Computed single and paired mutations in a nanobody against a HEPN domain-containing protein

The target was a HEPN domain-containing protein from Campylobacter concisus, possibly one domain of it: MKEEELKKFHKDIFELNNAIKELSANPDSKPETINYLTKFIVLQMSGYIDKYIIYLISEFCDRKLETEEAKKFISSHTEKLTNMKSENIKSLFKKFNANWIKNISEHQWISLDEIVKTRHNVAHCKDTDIRLADYMDHFEKTVHTLKIIKNNMI
The starting binder was a nanobody, its residues numbered sequentially along the chain: QVQLVESGGGVVQPGRSLRLSCAASGSTSGIYSMGWYRQAPGKQRELVASISLELGYTNYADSVKGRFTISRDNSKNTMYLQMNSLKPEDTAVYYCYAKDLNKPASRSGEDLYYWGQGTQVTVSS

In silico complex, binder last:
Amino acid sequence: MKEEELKKFHKDIFELNNAIKELSANPDSKPETINYLTKFIVLQMSGYIDKYIIYLISEFCDRKLETEEAKKFISSHTEKLTNMKSENIKSLFKKFNANWIKNISEHQWISLDEIVKTRHNVAHCKDTDIRLADYMDHFEKTVHTLKIIKNNMI
Amino acid sequence: QVQLVESGGGVVQPGRSLRLSCAASGSTSGIYSMGWYRQAPGKQRELVASISLELGYTNYADSVKGRFTISRDNSKNTMYLQMNSLKPEDTAVYYCYAKDLNKPASRSGEDLYYWGQGTQVTVSS
């Protein structure tokens, strides 16, 4: 996935937030529809996290590796990453370089984990209380966290 | 610590414009979102506008959509609120706020923001 595709994905999540807010303001809107869309946006946020991490590794490999065999080996082990919570992300990047995850506060990791935990609960049909504004905040912190990692990898 | 200083408030006639500024100083590298709340006498504080610093996405209260524009000048670490077509209902103290990566997320949220001291906007004939 290219960086421009990630920017579009990020923009689409914000547009979905706007659509949910407009529906919530309309008295004719069904609460069930708003609930489904709110669950869906959290699934999208978690998907964004996974795709961004795959992008970071792929971009690093394209810049730093010269052999196609090494690129293919790493790609085959990372292209299907899913549900990446903070301990998985930390463990993965520490295998490459622990400095890549420096300068990230515990509050940033907690916000990422709230998205992934709630995505897990939604996917397993667990009773889940989702306040849209809280998850948009968690997502914005998480996007910034991913960009800090990107900058550390340069 | 982050310090926020608002400016640009004042007294104007209905239909006129004002531009508020919010200058951020101190340890500003962790700021990821900024915006404006306002509080009229005897009313609860309400969100007016916010901006995401990463992609520049904006959010507005319904009462100000189409009239107010939030923007940021990254080179000056300053956020602006352009307020057009002002109405008497816009009379309030306007507070700049900032969200920071190093502050905890909280369900009460707003008490964990950095806040400016506020600037008075009065719209009257």
């Amino acid at each position: 996935m290219k960086e421009e595709e990630l920017k579009k994905f990020h923009k689409d999540i914000f547009e979905l937030n706007n659509a949910i807010k407009e529906l919530s303001a309309n008295p004719d809107s069904k609460p069930e529809t708003i609930n489904y869309l709110t669950k869906f946006i959290v699934l999208q946020m978690s998907g964004y996290i996974d795709k961004y991490i795959i992008y970071l590794i792929s971009e690093f490999c394209d810049r730093k590796l010269e052999t196609e065999e090494a690129k293919k080996f790493i790609s085959s082990h990372t292209e299907k990453l899913t549900n990446m919570k903070s301990e998985n992300i930390k463990s993965l990047f520490k295998k490459f370089n622990a400095n890549w995850i420096k300068n990230i506060s515990e509050h940033q990791w907690i916000s990422l984990d709230e998205i992934v935990k709630t995505r897990h609960n939604v996917a397993h049909c667990k009773d889940t209380d989702i306040r849209l504004a809280d998850y948009m905040d968690h997502f914005e912190k998480t996007v910034h966290t991913l960009k800090i990692i990107k900058n550390n990898m340069i | 610590q982050v310090q926020l200083v608002e400016s640009g408030g004042g007294v104007v006639q209905p239909g006129r414009s004002l531009r508020l500024s919010c200058a951020a100083s101190g340890s500003t590298s962790g700021i990821y979102s900024m915006g404006w709340y306002r509080q009229a006498p005897g009313k609860q504080r309400e969100l007016v506008a916010s901006i995401s610093l990463e992609l520049g996405y904006t959010n507005y209260a319904d009462s100000v959509k189409g009239r107010f524009t939030i923007s940021r000048d990254n080179s000056k670490n300053t956020m602006y609120l352009q307020m057009n077509s002002l109405k008497p209902e816009d009379t309030a103290v306007y507070y700049c706020y900032a969200k920071d990566l190093n502050k905890p997320a909280s369900r009460s949220g707003e008490d964990l923001y950095y806040w400016g001291q506020g600037t008075q906007v009065t719209v009257s004939s």
Every structure and every outcome below was computed, so each statement about binding is a prediction read from a modelled interface, not a measurement.

(1) The first variant carried S52Y in CDR2 and P104Y in CDR3. The interaction between the target and this variant was predicted to benefit, and it became the baseline. S52 had hydrogen-bonded to the target's E140; Y52 packed on F14 and E140 and hydrogen-bonded to D137. Residue 104 packed on H107 both before and after. The larger, aromatic Y52 probably offered more contact surface, but the pose also shifted and the two mutations were not separated.

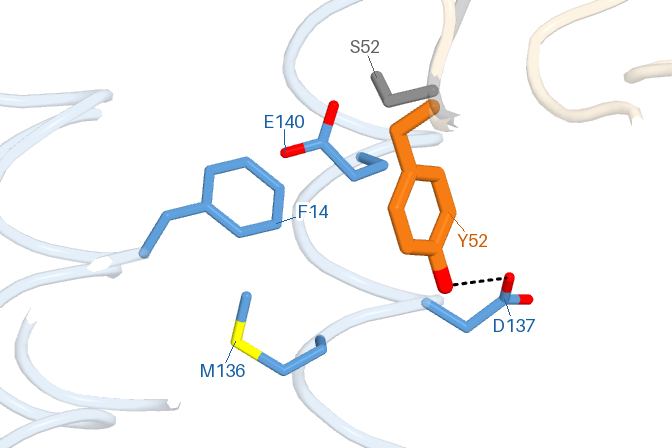
Close-up of S52Y, with the old side chain in gray, the new one in orange and the target's F14, M136, D137 and E140 in blue. Only one of the repeated predictions is pictured each time, with dashes for its possible hydrogen bonds; the text goes by what most predictions agree on, which may be fewer bonds.

(2) The second variant carried Y32W in CDR1. Against the target, it was predicted to perform better than the baseline, and it took that place. Y32 had hydrogen-bonded to the target's D137 and packed on D137, K141 and H144. W32 gave up the hydrogen bond but packed on all three and on E140 as well. The broader aromatic surface of tryptophan plausibly outweighed the lost polar contact.

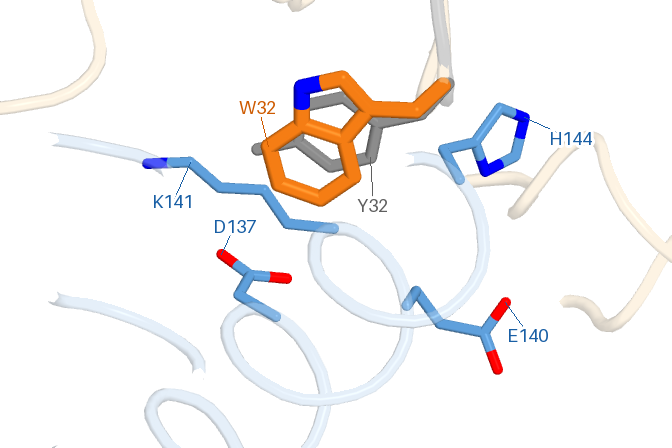
Close-up of Y32W beside the target's D137, E140, K141 and H144.

(3) The third variant combined two CDR1 mutations, G30Y and S33K. With both in place, the binder was predicted to hold the target more tightly, and the pair was carried forward. Neither original residue had made a steady contact with the target. Y30 packed on I148, and K33 formed a salt bridge with D137. A hydrophobic ring against isoleucine and a positive charge against an acidic residue are both sensible matches, although their shares of the predicted gain could not be told apart.

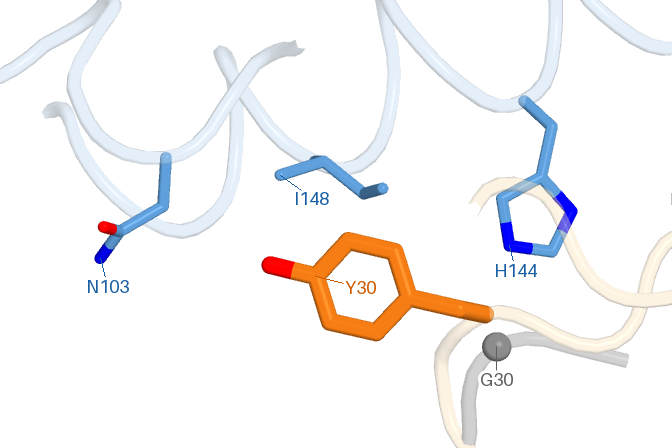
Close-up of G30Y beside the target's N103, H144 and I148.

(4) The fourth variant paired W32Y in CDR1 with Y104P in CDR3. Following these mutations, the binder was predicted to bind the target far less tightly, so the baseline stayed as it was. Y32 hydrogen-bonded to the target's D137 and packed on D137, E140, K141 and H144, while P104 still packed on H107. Elsewhere, Y52 lost its packing on M136 and E54 its backbone hydrogen bond to E140. Those losses may have contributed, but the direct contacts did not explain so large a predicted drop.

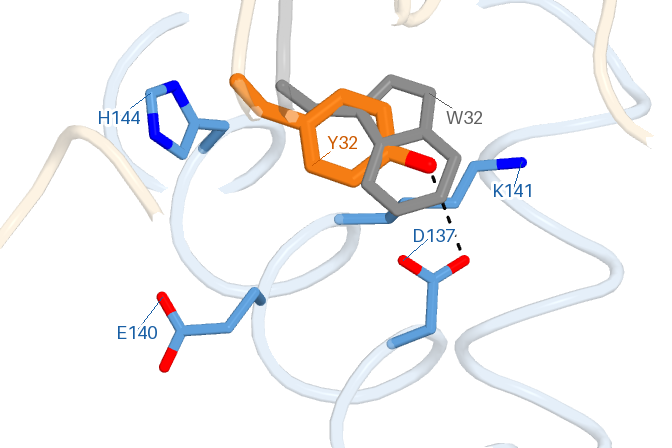
Close-up of W32Y beside the target's D137, E140, K141 and H144.

(5) The fifth variant carried G109A in CDR3. This mutation was predicted to weaken binding, and the baseline was kept. G109 had come only marginally close to the target's H107, and A109 did the same. The one other recorded change was that the binder's D111 no longer sat near the like-charged D137, which would ordinarily be expected to help. The contacts therefore did not explain the result.

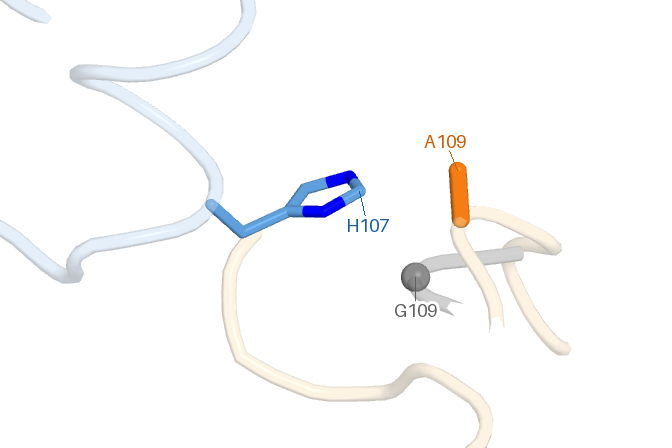
Close-up of G109A beside the target's H107.

(6) The sixth variant carried N102S and G109T, both in CDR3. Its target engagement was predicted to be greatly reduced relative to the baseline, which was retained. N102 had lain at the margin of the target's S105 and Q108, and S102 made no steady contact. T109 gained packing on I110 and H138, whereas L55 lost its backbone hydrogen bond to H10 and Y57 its packing on H10. The bulkier residue at 109 may have disturbed the CDR2 contacts, but N102S could not be excluded as a cause.

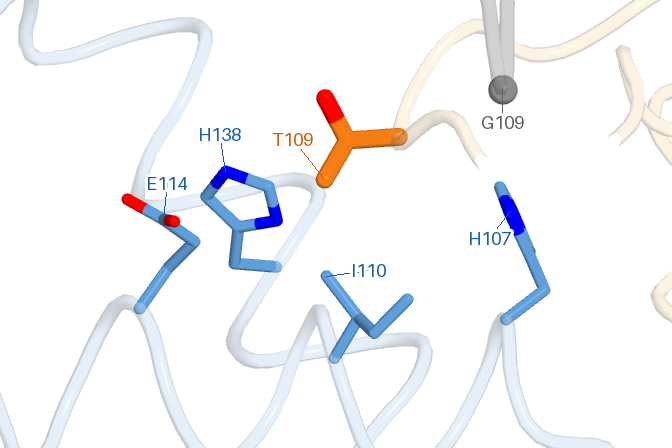
Close-up of G109T beside the target's H107, I110, E114 and H138.

(7) The seventh variant carried Y30E in CDR1. The interaction between the target and this variant was predicted to suffer badly, and the baseline was unchanged. Y30 had packed on the target's I148; E30 only grazed it. The backbone hydrogen bonds from S29 to H144, E54 to E140 and L55 to H10 were also lost. A charged carboxylate is probably a poor substitute for an aromatic ring beside a hydrophobic isoleucine.

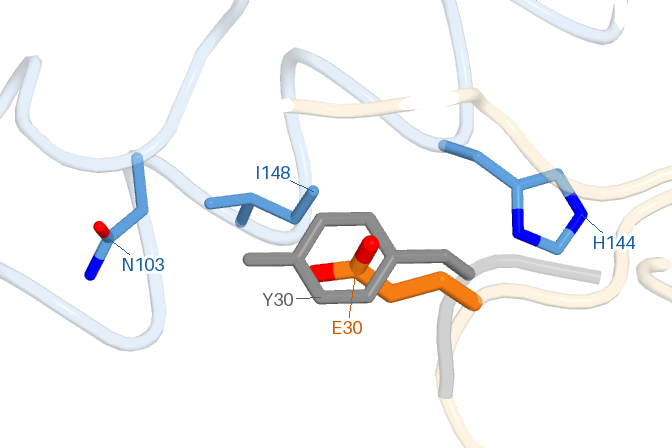
Close-up of Y30E beside the target's N103, H144 and I148.

(8) The eighth variant paired W32Y in CDR1 with L55Q in CDR2. Against the target, it was predicted to perform far worse than the baseline, which remained in use. Y32 hydrogen-bonded to D137 and packed on D137, K141 and H144, but no longer on E140. L55 had packed on F139 and E140 and made backbone hydrogen bonds to H10 and E140; Q55 kept contact only with H10. The polar glutamine probably suited F139 less well than leucine, though the pair left the blame undivided.

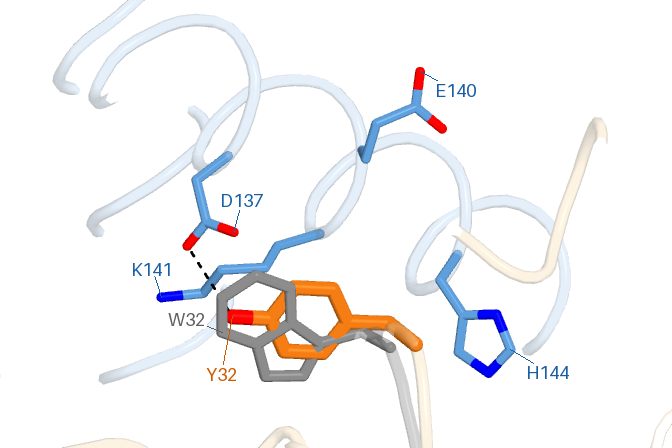
Close-up of W32Y beside the target's D137, E140, K141 and H144.

(9) The ninth variant paired N59R in CDR2 with Y104Q in CDR3. With these mutations, the binder was predicted to hold the target much more loosely, and they were not carried forward. N59 had hydrogen-bonded to the target's K21, whereas R59 came only loosely near A133. Y104 had packed on H107, and Q104 made just a marginal approach to S105. Arginine and K21 are both positively charged, which may have worked against the first change.

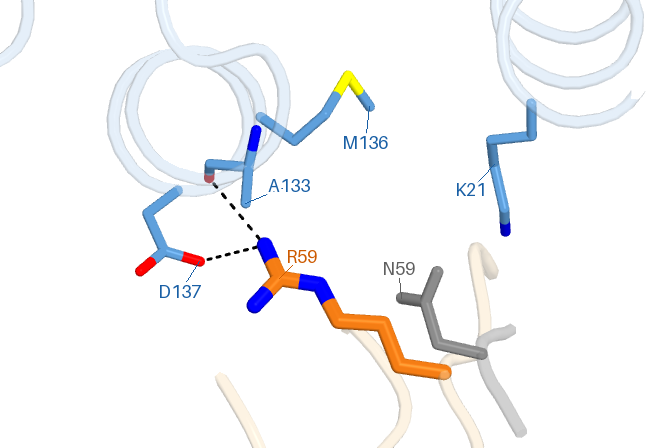
Close-up of N59R beside the target's K21, A133, M136 and D137.

(10) The tenth variant carried W32A in CDR1. Following this mutation, the binder was predicted to bind the target less tightly, and W32 stayed in the baseline. W32 had packed on D137, E140 and K141; A32 packed on E140 alone. The pose shifted, Y30 lost its packing on I148, and K33 lost its salt bridge with D137, although K99 formed one there instead. The small alanine probably could not replace the surface of the indole ring.

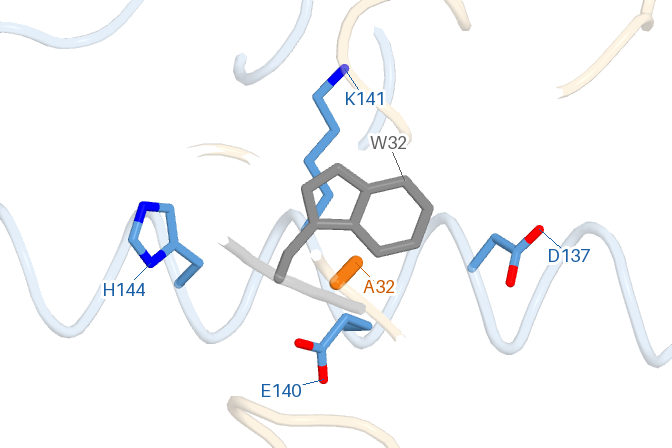
Close-up of W32A beside the target's D137, E140, K141 and H144.

(11) The eleventh variant paired Y57R in CDR2 with G109F in CDR3. The pair was predicted to make binding weaker, and the baseline stood. Y57 had packed on H10, F14, N17 and M136 and hydrogen-bonded to the backbone of F14; R57 packed on F14 only. F109 gained packing on H107 and I110 and a backbone hydrogen bond to H107. These gains apparently did not make up for what was lost, perhaps because a charged arginine suits F14 and M136 less well than tyrosine.

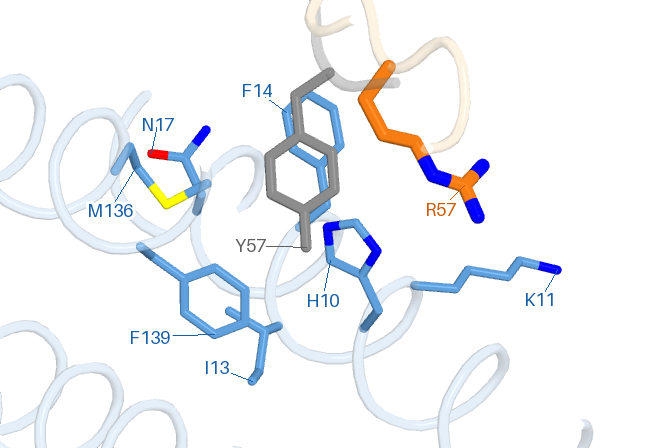
Close-up of Y57R beside the target's H10, K11, I13, F14, N17, M136 and F139.

(12) The twelfth variant paired E54G in CDR2 with N102D in CDR3. Its target engagement was predicted to be greatly reduced relative to the baseline, which was left in place. E54 had formed a salt bridge with the target's K147, packed on V143, H144 and K147, and made a backbone hydrogen bond to E140. G54 retained only faint contact there, and D102 had no steady contact. The missing negative charge opposite K147 is a likely contributor, although N102D was not tested alone.

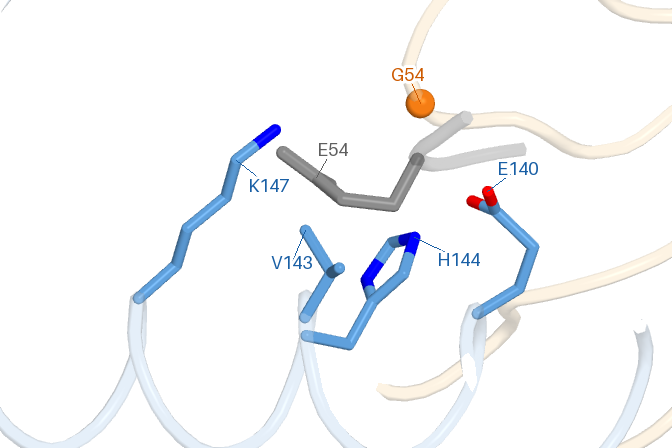
Close-up of E54G beside the target's E140, V143, H144 and K147.

(13) The thirteenth variant carried L55G in CDR2. The interaction between the target and this variant was predicted to be essentially unaffected, and the existing baseline was kept. L55 had packed on F139 and E140 and made backbone hydrogen bonds to H10 and E140; G55 only skimmed H10 and F14. Y57 gained hydrogen bonds to N17 and N18, which may have compensated. The contacts lost at position 55 would otherwise have suggested a cost.

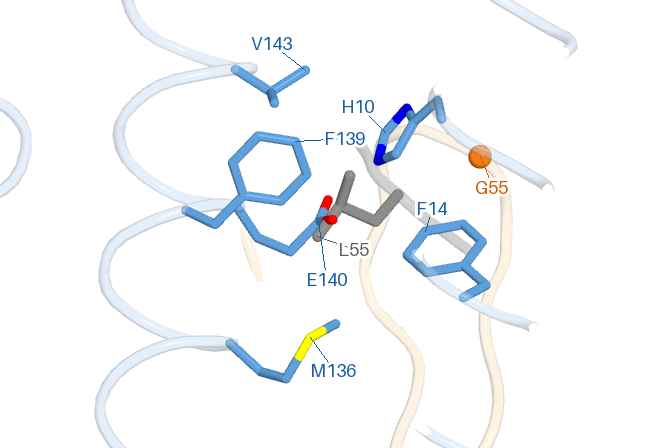
Close-up of L55G beside the target's H10, F14, M136, F139, E140 and V143.

(14) The fourteenth variant carried Y52R and E54D, both in CDR2. Against the target, it was predicted to perform far worse than the baseline, which did not change. Y52 had packed on M136, D137 and E140 and hydrogen-bonded to D137, while E54 had formed the salt bridge with K147. The model gave no dependable placement for the variant, so its new contacts could not be read. Aspartate keeps the negative charge of glutamate and arginine might have been expected to suit D137 and E140, so the cause remained open.

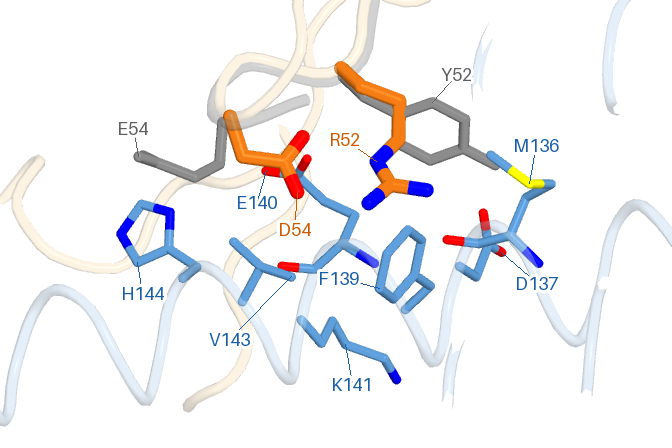
Close-up of Y52R and E54D, with the variant laid onto the earlier design's pose, beside target residues including M136, D137, E140 and H144.

(15) The fifteenth variant carried Y104P alone, in CDR3. With this mutation, the binder was predicted to hold the target much more loosely, and Y104 was retained. Y104 had packed on the target's H107, and P104 made no steady contact. The loss of the aromatic ring beside histidine is a plausible reason. The result also showed that Y104P was sufficient for a large predicted loss without W32Y, its partner in the fourth variant.

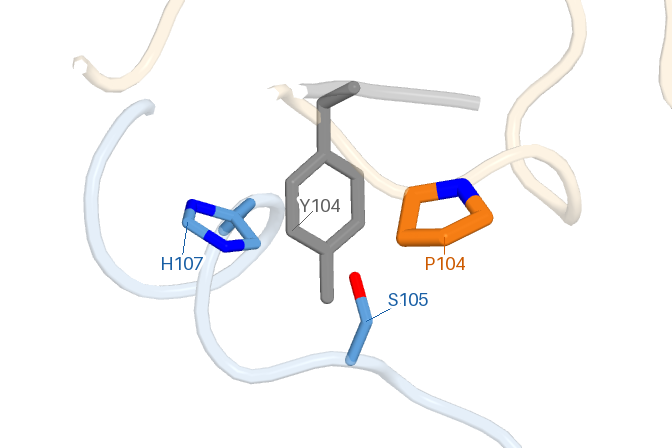
Close-up of Y104P beside the target's S105 and H107.

(16) The sixteenth variant carried Y52H and L55F, both in CDR2. Following these mutations, the binder was predicted to bind the target far less tightly, and neither was adopted. H52 kept the hydrogen bond to D137 and the packing on M136 and E140, but not that on D137. F55 packed on H10 and F139 and kept the backbone hydrogen bond to E140. Y57 lost its packing on H10 and its hydrogen bond to the backbone of F14, which may explain part of the predicted drop.

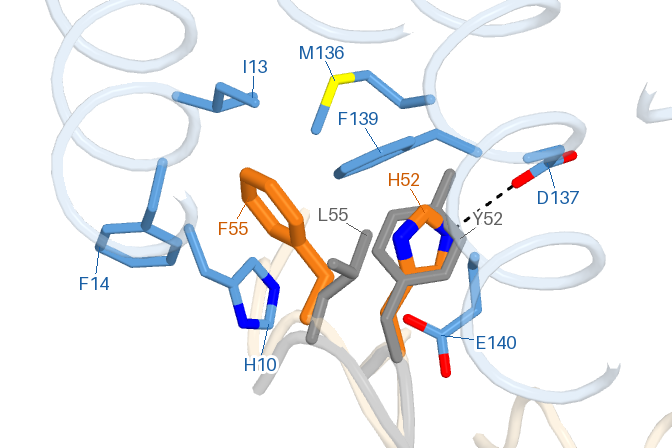
Close-up of Y52H and L55F beside target residues including H10, F14, M136, D137, F139 and E140.

(17) The seventeenth variant carried Y30L in CDR1. The predicted effect of this mutation was a loosening of the binder's hold on the target, and Y30 was kept. Y30 had packed on the target's I148, whereas L30 made only slight contact with H144 and I148. Leucine is hydrophobic, as the site would seem to want, but it is smaller than tyrosine and has no ring, which probably left I148 less well covered.

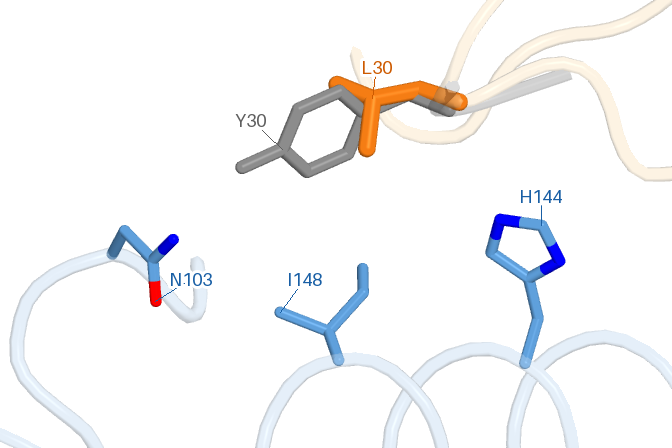
Close-up of Y30L beside the target's N103, H144 and I148.

(18) The eighteenth variant carried Y104Q alone, in CDR3. Its target engagement was predicted to be reduced relative to the baseline, which again stood. Y104 had packed on H107; Q104 came only marginally near S105. The binder's A105 took up packing on H107, and its R107 packed on the target's E106, without restoring the predicted strength. Glutamine probably lacked the aromatic surface that tyrosine offered H107. The predicted loss was smaller than when N59R accompanied Y104Q, hinting that N59R carried a cost of its own.

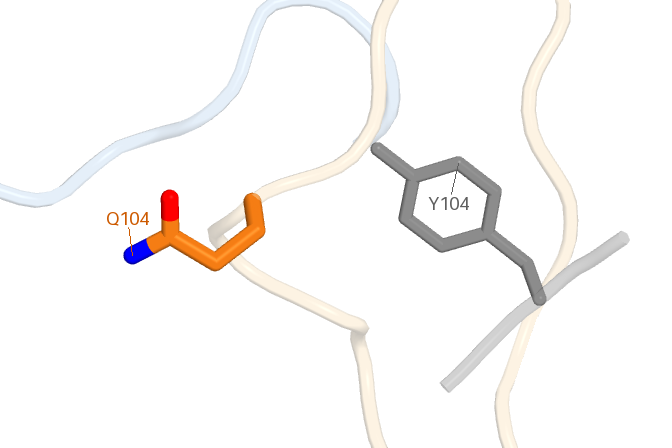
Close-up of Y104Q, with the old binder laid onto the new pose and no target residue near enough to be drawn.

The best design overall was the one reached with the third variant. It carried G30Y, Y32W, S33K, S52Y and P104Y, and was predicted to bind far better than the starting nanobody: QVQLVESGGGVVQPGRSLRLSCAASGSTSYIWKMGWYRQAPGKQRELVASIYLELGYTNYADSVKGRFTISRDNSKNTMYLQMNSLKPEDTAVYYCYAKDLNKYASRSGEDLYYWGQGTQVTVSS

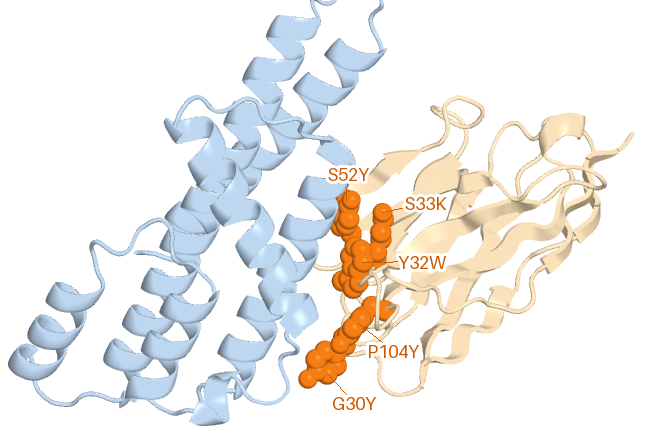
The whole final complex, with the target in pale blue, the binder in pale orange and the side chains that differ from the start as orange spheres.

Taken together, the predictions favored a binder that set aromatic side chains against the target's helices and placed charges opposite their partners. In CDR1, position 30 called for tyrosine beside I148, since both glutamate and leucine were predicted to be worse. Position 32 favored tryptophan over D137, E140 and K141; alanine was predicted to be worse, and the return to tyrosine was tried only in company. Lysine at 33 suited D137, but it was introduced together with Y30.

In CDR2, the predictions favored tyrosine at 52, near M136, D137 and E140, and at 57, near H10, F14, N17 and M136. Glutamate at 54 suited K147, and asparagine at 59 suited K21. Replacements at these four positions were predicted to fare worse, but always alongside a second mutation, so that advice is less certain. Position 55 tolerated glycine, so its leucine side chain appeared dispensable, while the glutamine and phenylalanine results remained confounded.

In CDR3, tyrosine at 104 was favored beside H107, with proline and glutamine each predicted to be worse alone. Glycine at 109 was best left alone: even alanine was predicted to cost binding, for reasons the contacts did not show. Changes at 102 were never isolated. The predictions thus advised against removing the rings at 30, 32 and 104, against a negative charge beside I148, and, more tentatively, against a positive charge near K21 or the loss of the negative charge facing K147.